# Interface edits in a minibinder against ribosomal protein uL10

The target was large ribosomal subunit protein uL10 from Dictyoglomus.

Target sequence: MPKPEKIQKVEELYQKMLNANALIFTEFKGLSVADLTQLRGKIRPLNAEYRVVKNTLALRAIQRMYPDKDLEKFFVGPTAITYCYDDPFGVLKALVDYAKDHELLKFKGGIIDGEVYSADEIRELAKLPPKEVILSQVVGSISAPLSSLVWNLKWPVNKLVWTLDAIAKEKEKISINQ

Starting binder sequence: PSDEEIRRMFRELDRLIRRGERTGSEEDMRKVLMQYIELLLALVDQPSKLVQRAFVIFMRFQRKMAQ

All structures and outcomes reported here are a structural model's predictions, plausible but untested by experiment.

## E38Q + R53G + R60E

E38Q + R53G + R60E was predicted to bind far more weakly than its parent, the starting design. Binder E38 in helix 2 and R53 and R60 in helix 3 had formed salt bridges with target K159, D113 and E115, respectively. With those charges removed or reversed, the candidate could not be placed reliably, though no single edit could be blamed.

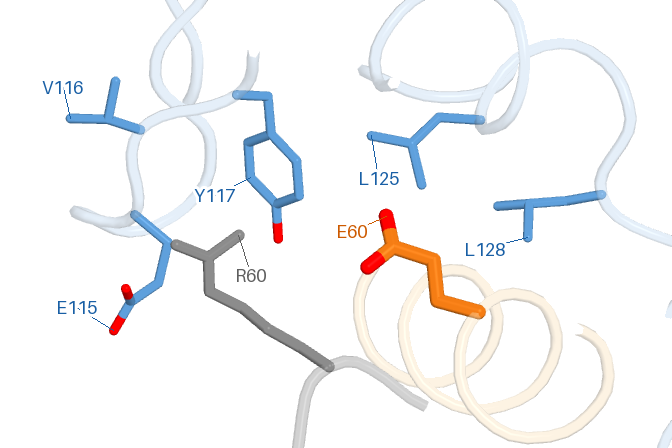
R60E near target E115, V116 and Y117, with the old side chain gray, the new one orange and target residues blue. Throughout, dashed lines are the polar contacts of just the one model drawn; the text follows the consensus of the predictions, so the two can differ.

## R53M

R53M alone was predicted to impair binding severely. Methionine could not replace the arginine's salt bridge with target D113, and no dependable binding mode emerged. This parent probably relied on a positive charge near D113.

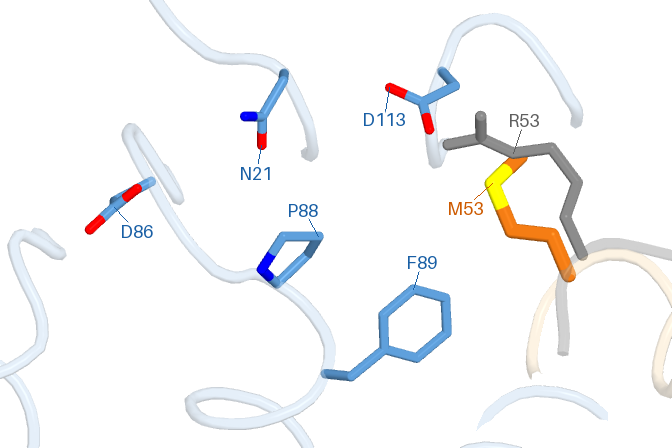
R53M beside target F89 and D113.

## L40I + S48A + K49S

L40I + S48A + K49S was predicted to bind far more tightly and became the parent. In helix 2, I40 kept the leucine's hydrophobic contacts with target I134, L135 and V138. In helix 3, A48 rested against target K131, which serine had only grazed, while S49 stayed against target D87 but gave up the salt bridge to D86.

The binder shifted, exchanging contacts with target W155 and K159 for contacts with W162 and T163. The smaller side chains may have allowed closer seating, but the edits were not tested separately.

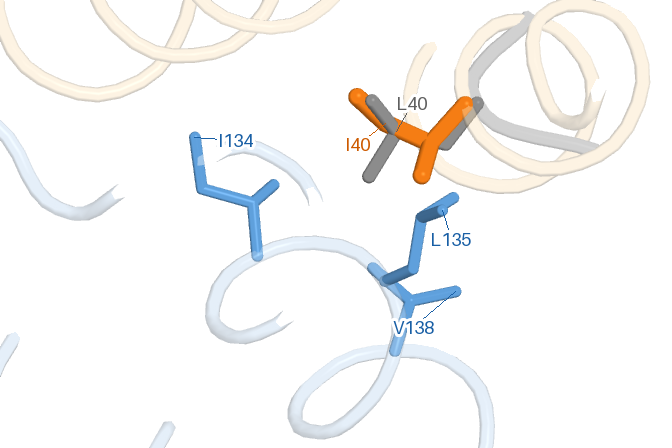
L40I against target I134, L135 and V138.

## A48M

By the model, A48M made binding much less likely. Alanine had sat against target K131, whereas the methionine candidate had no reliable placement. A long side chain that offers no strong hydrogen bond may fit poorly there.

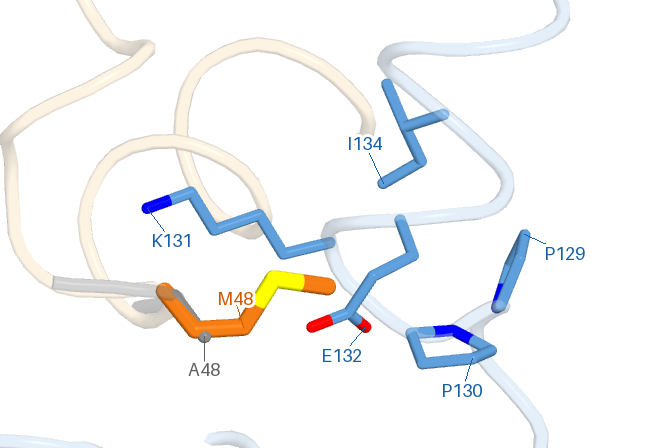
A48M near target P130, K131 and E132.

## M29W

Much weaker binding was predicted for M29W. The helix 2 methionine had only brushed target K159, yet tryptophan left the complex poorly defined. Its bulk may have interfered, but that marginal contact did not explain so large an effect.

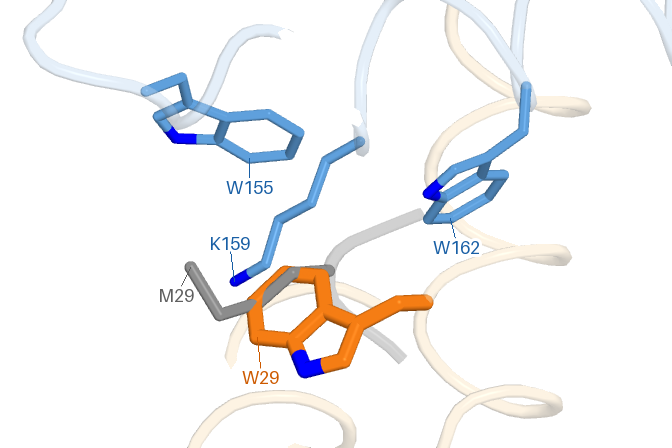
M29W with target W155, K159 and W162.

## F55H

F55H was predicted to impair binding. The helix 3 phenylalanine had covered target L128, P129 and I134, and histidine retained only I134. The binder also moved, with helix 2 returning to target W155 and K159. A smaller, more polar ring probably matched the hydrophobic patch less well.

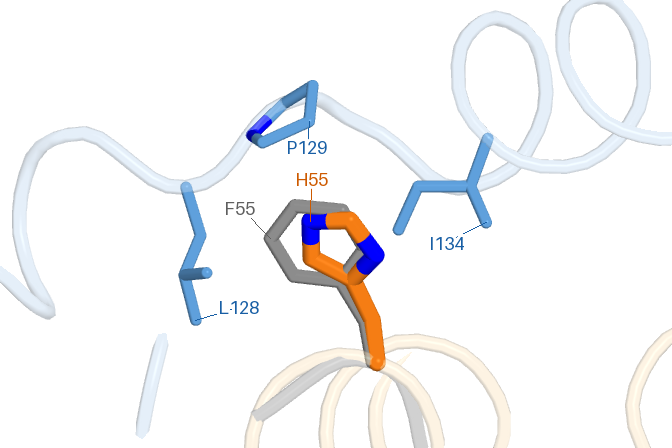
F55H facing target L128, P129 and I134.

## Q52Y + V56M

The helix 3 pair Q52Y + V56M was predicted to bind far more weakly. Y52 kept the glutamine's hydrogen bond to the backbone of target P129 and added another to K131, while M56 left target F89 and L128 for Y117 and E121. In the shifted complex, binder I40 lost target I134 and L135. The larger side chains may have gained local contacts at the expense of hydrophobic fit elsewhere.

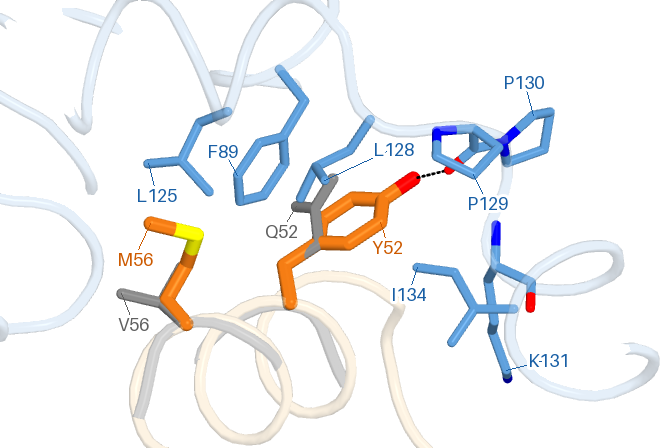
Q52Y + V56M among target F89, L125, L128, P129 and K131.

## E26F + I40F

A large loss of binding was predicted for E26F + I40F, both in helix 2. E26 had leaned on target W162, and I40 on target I134, L135 and V138; the candidate found no convincing placement. Phenylalanine may have been too bulky at position 40, although E26F could also have been responsible.

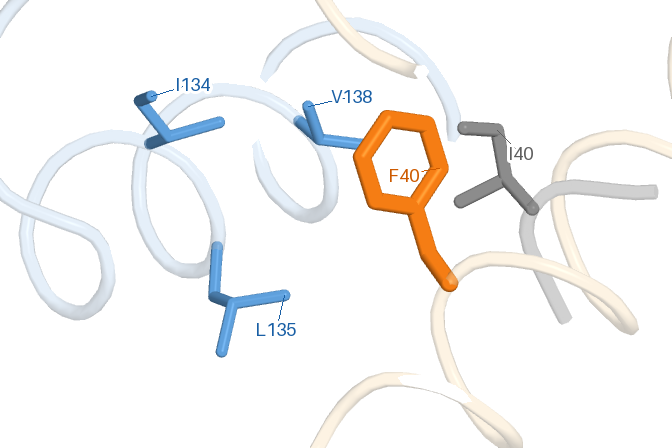
I40F beside target I134, L135 and V138.

## I57K

I57K was predicted to improve binding and was carried forward. The helix 3 isoleucine had made no lasting target contact, whereas lysine came just within reach of target D113. The binder shifted, and helix 2 lost its contacts with target W162 and T163. Attraction to the acidic D113 was a plausible reason for the gain, although the contact was slight.

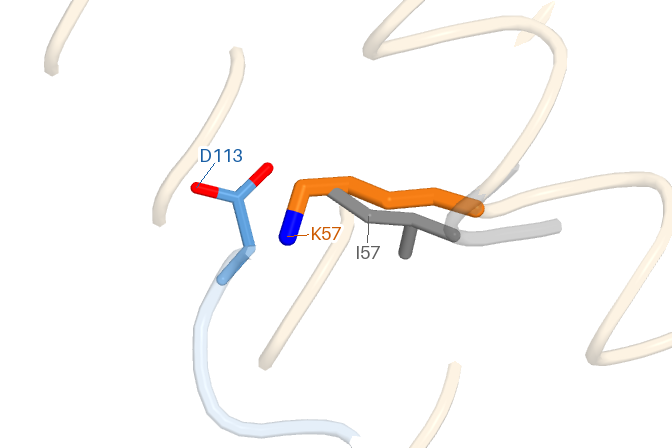
I57K near target D113.

## M59R

With M59R, the candidate was more likely to bind, by the model, and became the parent. Methionine at this helix 3 position had not engaged the target consistently, while arginine lightly touched target E124, L125 and L128. A positive charge near E124 may have helped, though no salt bridge formed.

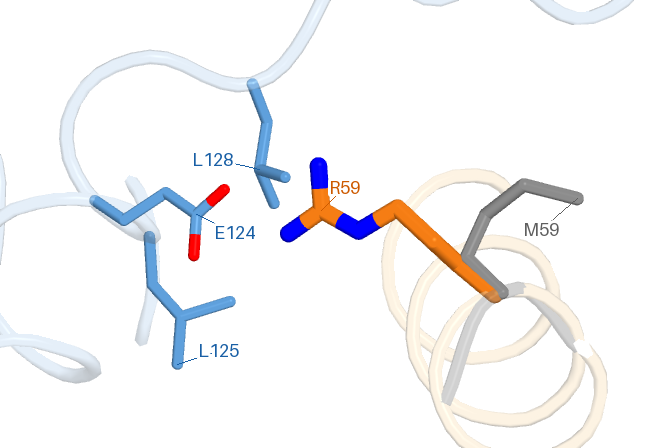
M59R alongside target E124, L125 and L128.

## R60W

R60W was predicted to weaken binding sharply. Arginine had paired with target E115, hydrogen-bonded to the V116 backbone and lain against Y117. The tryptophan candidate could not be positioned with confidence, suggesting that aromatic bulk was no substitute for this polar network.

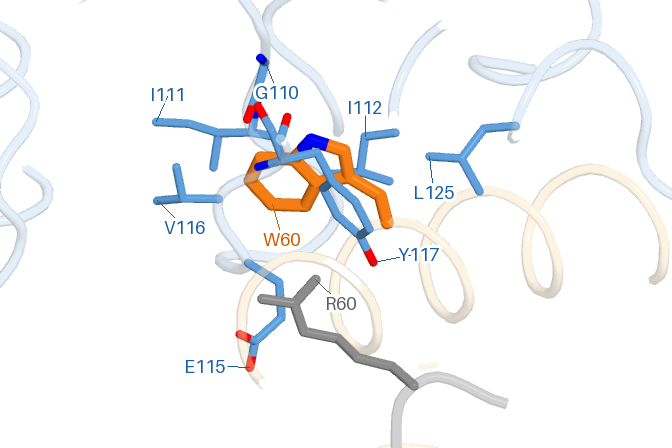
R60W near target E115, V116 and Y117.

## A48Q + R53L

Tighter binding was predicted for A48Q + R53L, and both edits were kept. Q48 extended the alanine's contact to target P130 and hydrogen-bonded to the K131 backbone. L53 lay against target F89 and D113 without the arginine's salt bridge. Elsewhere, binder E38 and D45 gained salt bridges with target K159 and K173, although binder D14 approached the like-charged D113.

Binder K57, absent when R53M was tried, paired with D113 here and may have made R53 dispensable. Hydrogen bonding might likewise distinguish Q48 from M48, but neither edit was isolated.

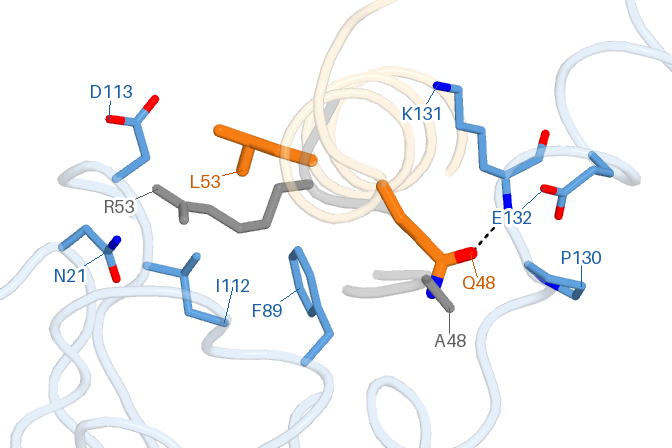
A48Q + R53L with target F89, D113, P130 and K131.

## V51Q + R63N

V51Q + R63N, in helix 3, was far less likely to bind, by the model. Q51 kept the valine's contact with target K131 but lost I134, and N63 lost the arginine's salt bridge with target E124. Binder D45 also parted from target K173. Reduced hydrophobic contact and lost charge pairing could both have contributed.

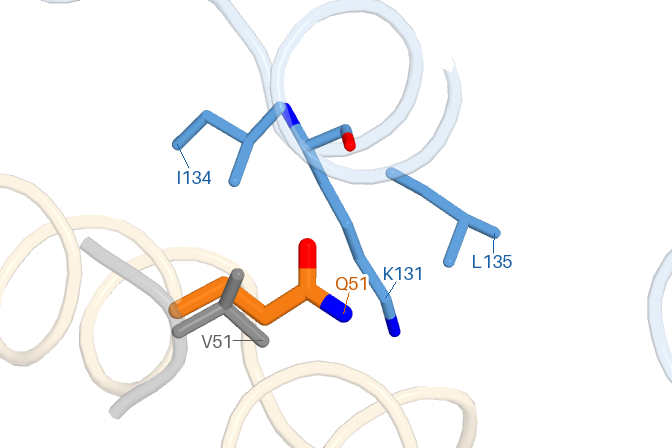
V51Q beside target K131, I134 and L135.

## V44E

V44E left predicted binding about the same, and the parent was retained. This loop position hydrogen-bonded to target K131 through its backbone with either side chain. Glutamate added a salt bridge with target K173 but sat near target E170, so attraction and repulsion may have cancelled.

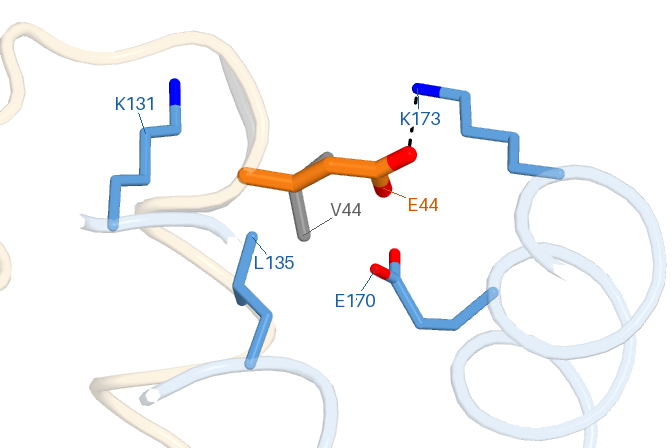
V44E near target K131, E170 and K173.

## V44T + Q52M + R60H

V44T + Q52M + R60H was predicted to impair binding greatly. T44 preserved the backbone bond to target K131. M52 still touched target F89 and L128 but lost the hydrogen bond to P129. H60 lay against target E115 and Y117, without the arginine's salt bridges to E115 and E121 or its bond to V116. Surface contact apparently did not compensate for the missing polar interactions.

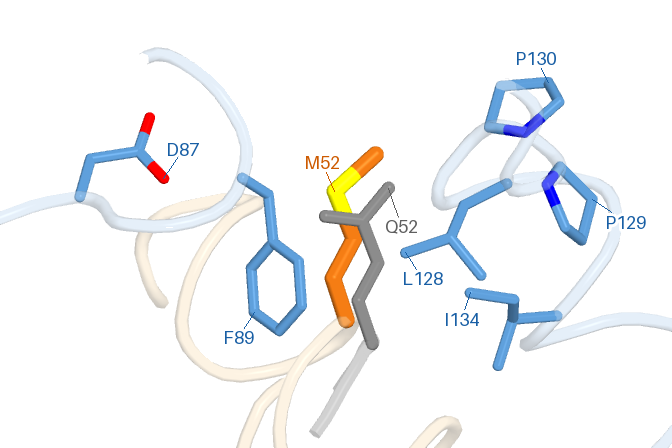
Q52M among target F89, L128 and P129.

## I40L + Q52S + F55I

The model predicted far weaker binding for I40L + Q52S + F55I. In the parent, I40 met target L135 and V138, while Q52 and F55 shared the target's L128–P129 segment. The candidate had no well-defined binding mode. Since leucine had been accommodated at position 40 in the starting design, the smaller helix 3 residues were the likelier cause.

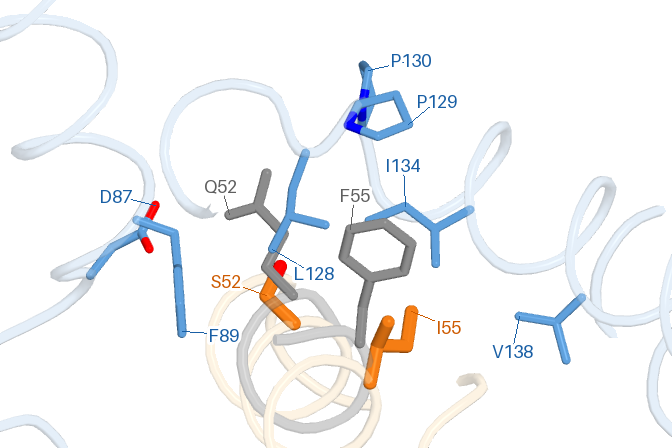
Q52S + F55I facing target F89, L128, P129 and I134.

## Q46Y + K57H + R60L

Q46Y + K57H + R60L made binding much less likely, by the model. Loop residue Q46 had bonded through its backbone to target K131, K57 had paired with target D113, and R60 with target E115 and E121. No trustworthy complex was obtained. Removing positive charge opposite these acidic residues probably contributed, while the role of Q46Y remained unclear.

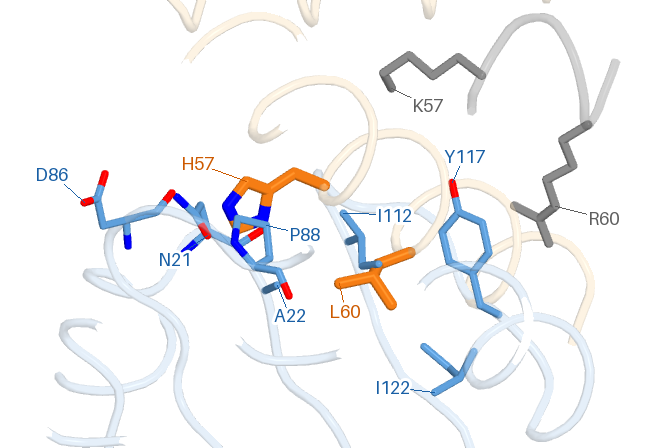
K57H + R60L with target I112, Y117 and I122.

## R60T

R60T was predicted to bind more weakly. The short threonine only skimmed target E115 and Y117, losing the arginine's salt bridges and hydrogen bond, and helix 2 contacts with target L153 and V138 also thinned. Binder K64 took over the pairing with E115, which may have softened the loss.

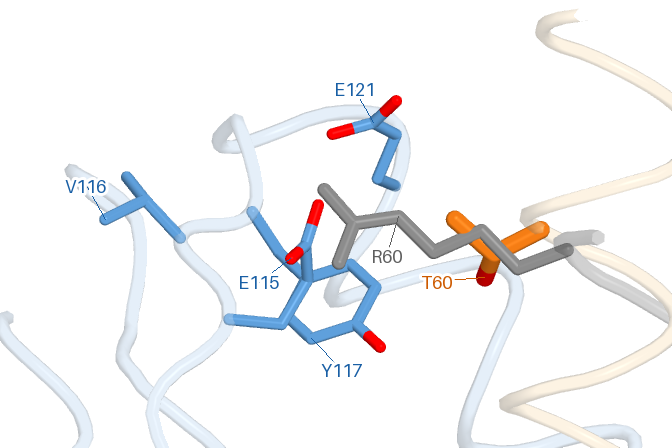
R60T near target E115, V116, Y117 and E121.

## The best design and what the target favored

The best design was the candidate produced by A48Q + R53L, which was predicted to bind far more tightly than the start. In total it carried L40I + S48Q + K49S + R53L + I57K + M59R.

Final binder sequence: PSDEEIRRMFRELDRLIRRGERTGSEEDMRKVLMQYIELILALVDQPQSLVQLAFVKFRRFQRKMAQ

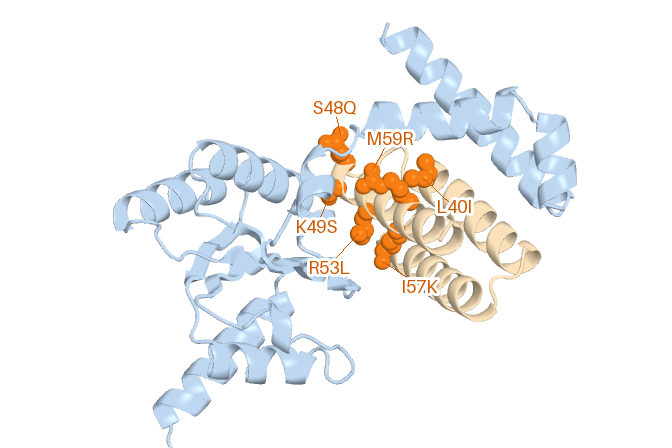
The whole final complex, with the target pale blue, the binder pale orange and side chains that differ from the start as orange spheres.

The predictions favored a hydrophobic center, with binder I40, V51, F55 and V56 covering target F89, L125, L128, I134, L135 and V138. Phenylalanine was preferred to histidine at 55. Compact aliphatic residues appeared to suit 40, 51 and 56, although that evidence came from combined edits. Beside them, glutamines at 48 and 52 hydrogen-bonded to the target backbone at K131 and P129, and the binder's loop held K131 through its own backbone at 44 and 46.

Along helix 3, the predictions favored positive charge at 57, 59, 60 and probably 63, facing target D113, E115, E121 and E124. Arginine at 60 had the most consistent support, as every candidate that replaced it was predicted to bind more weakly. Leucine was acceptable at 53 in a design where K57 paired with target D113.

The model disfavored leaving those acidic residues without partners, placing methionine at 48 or tryptophan at 29, and combinations that replaced Q52 or enlarged positions 40 or 56.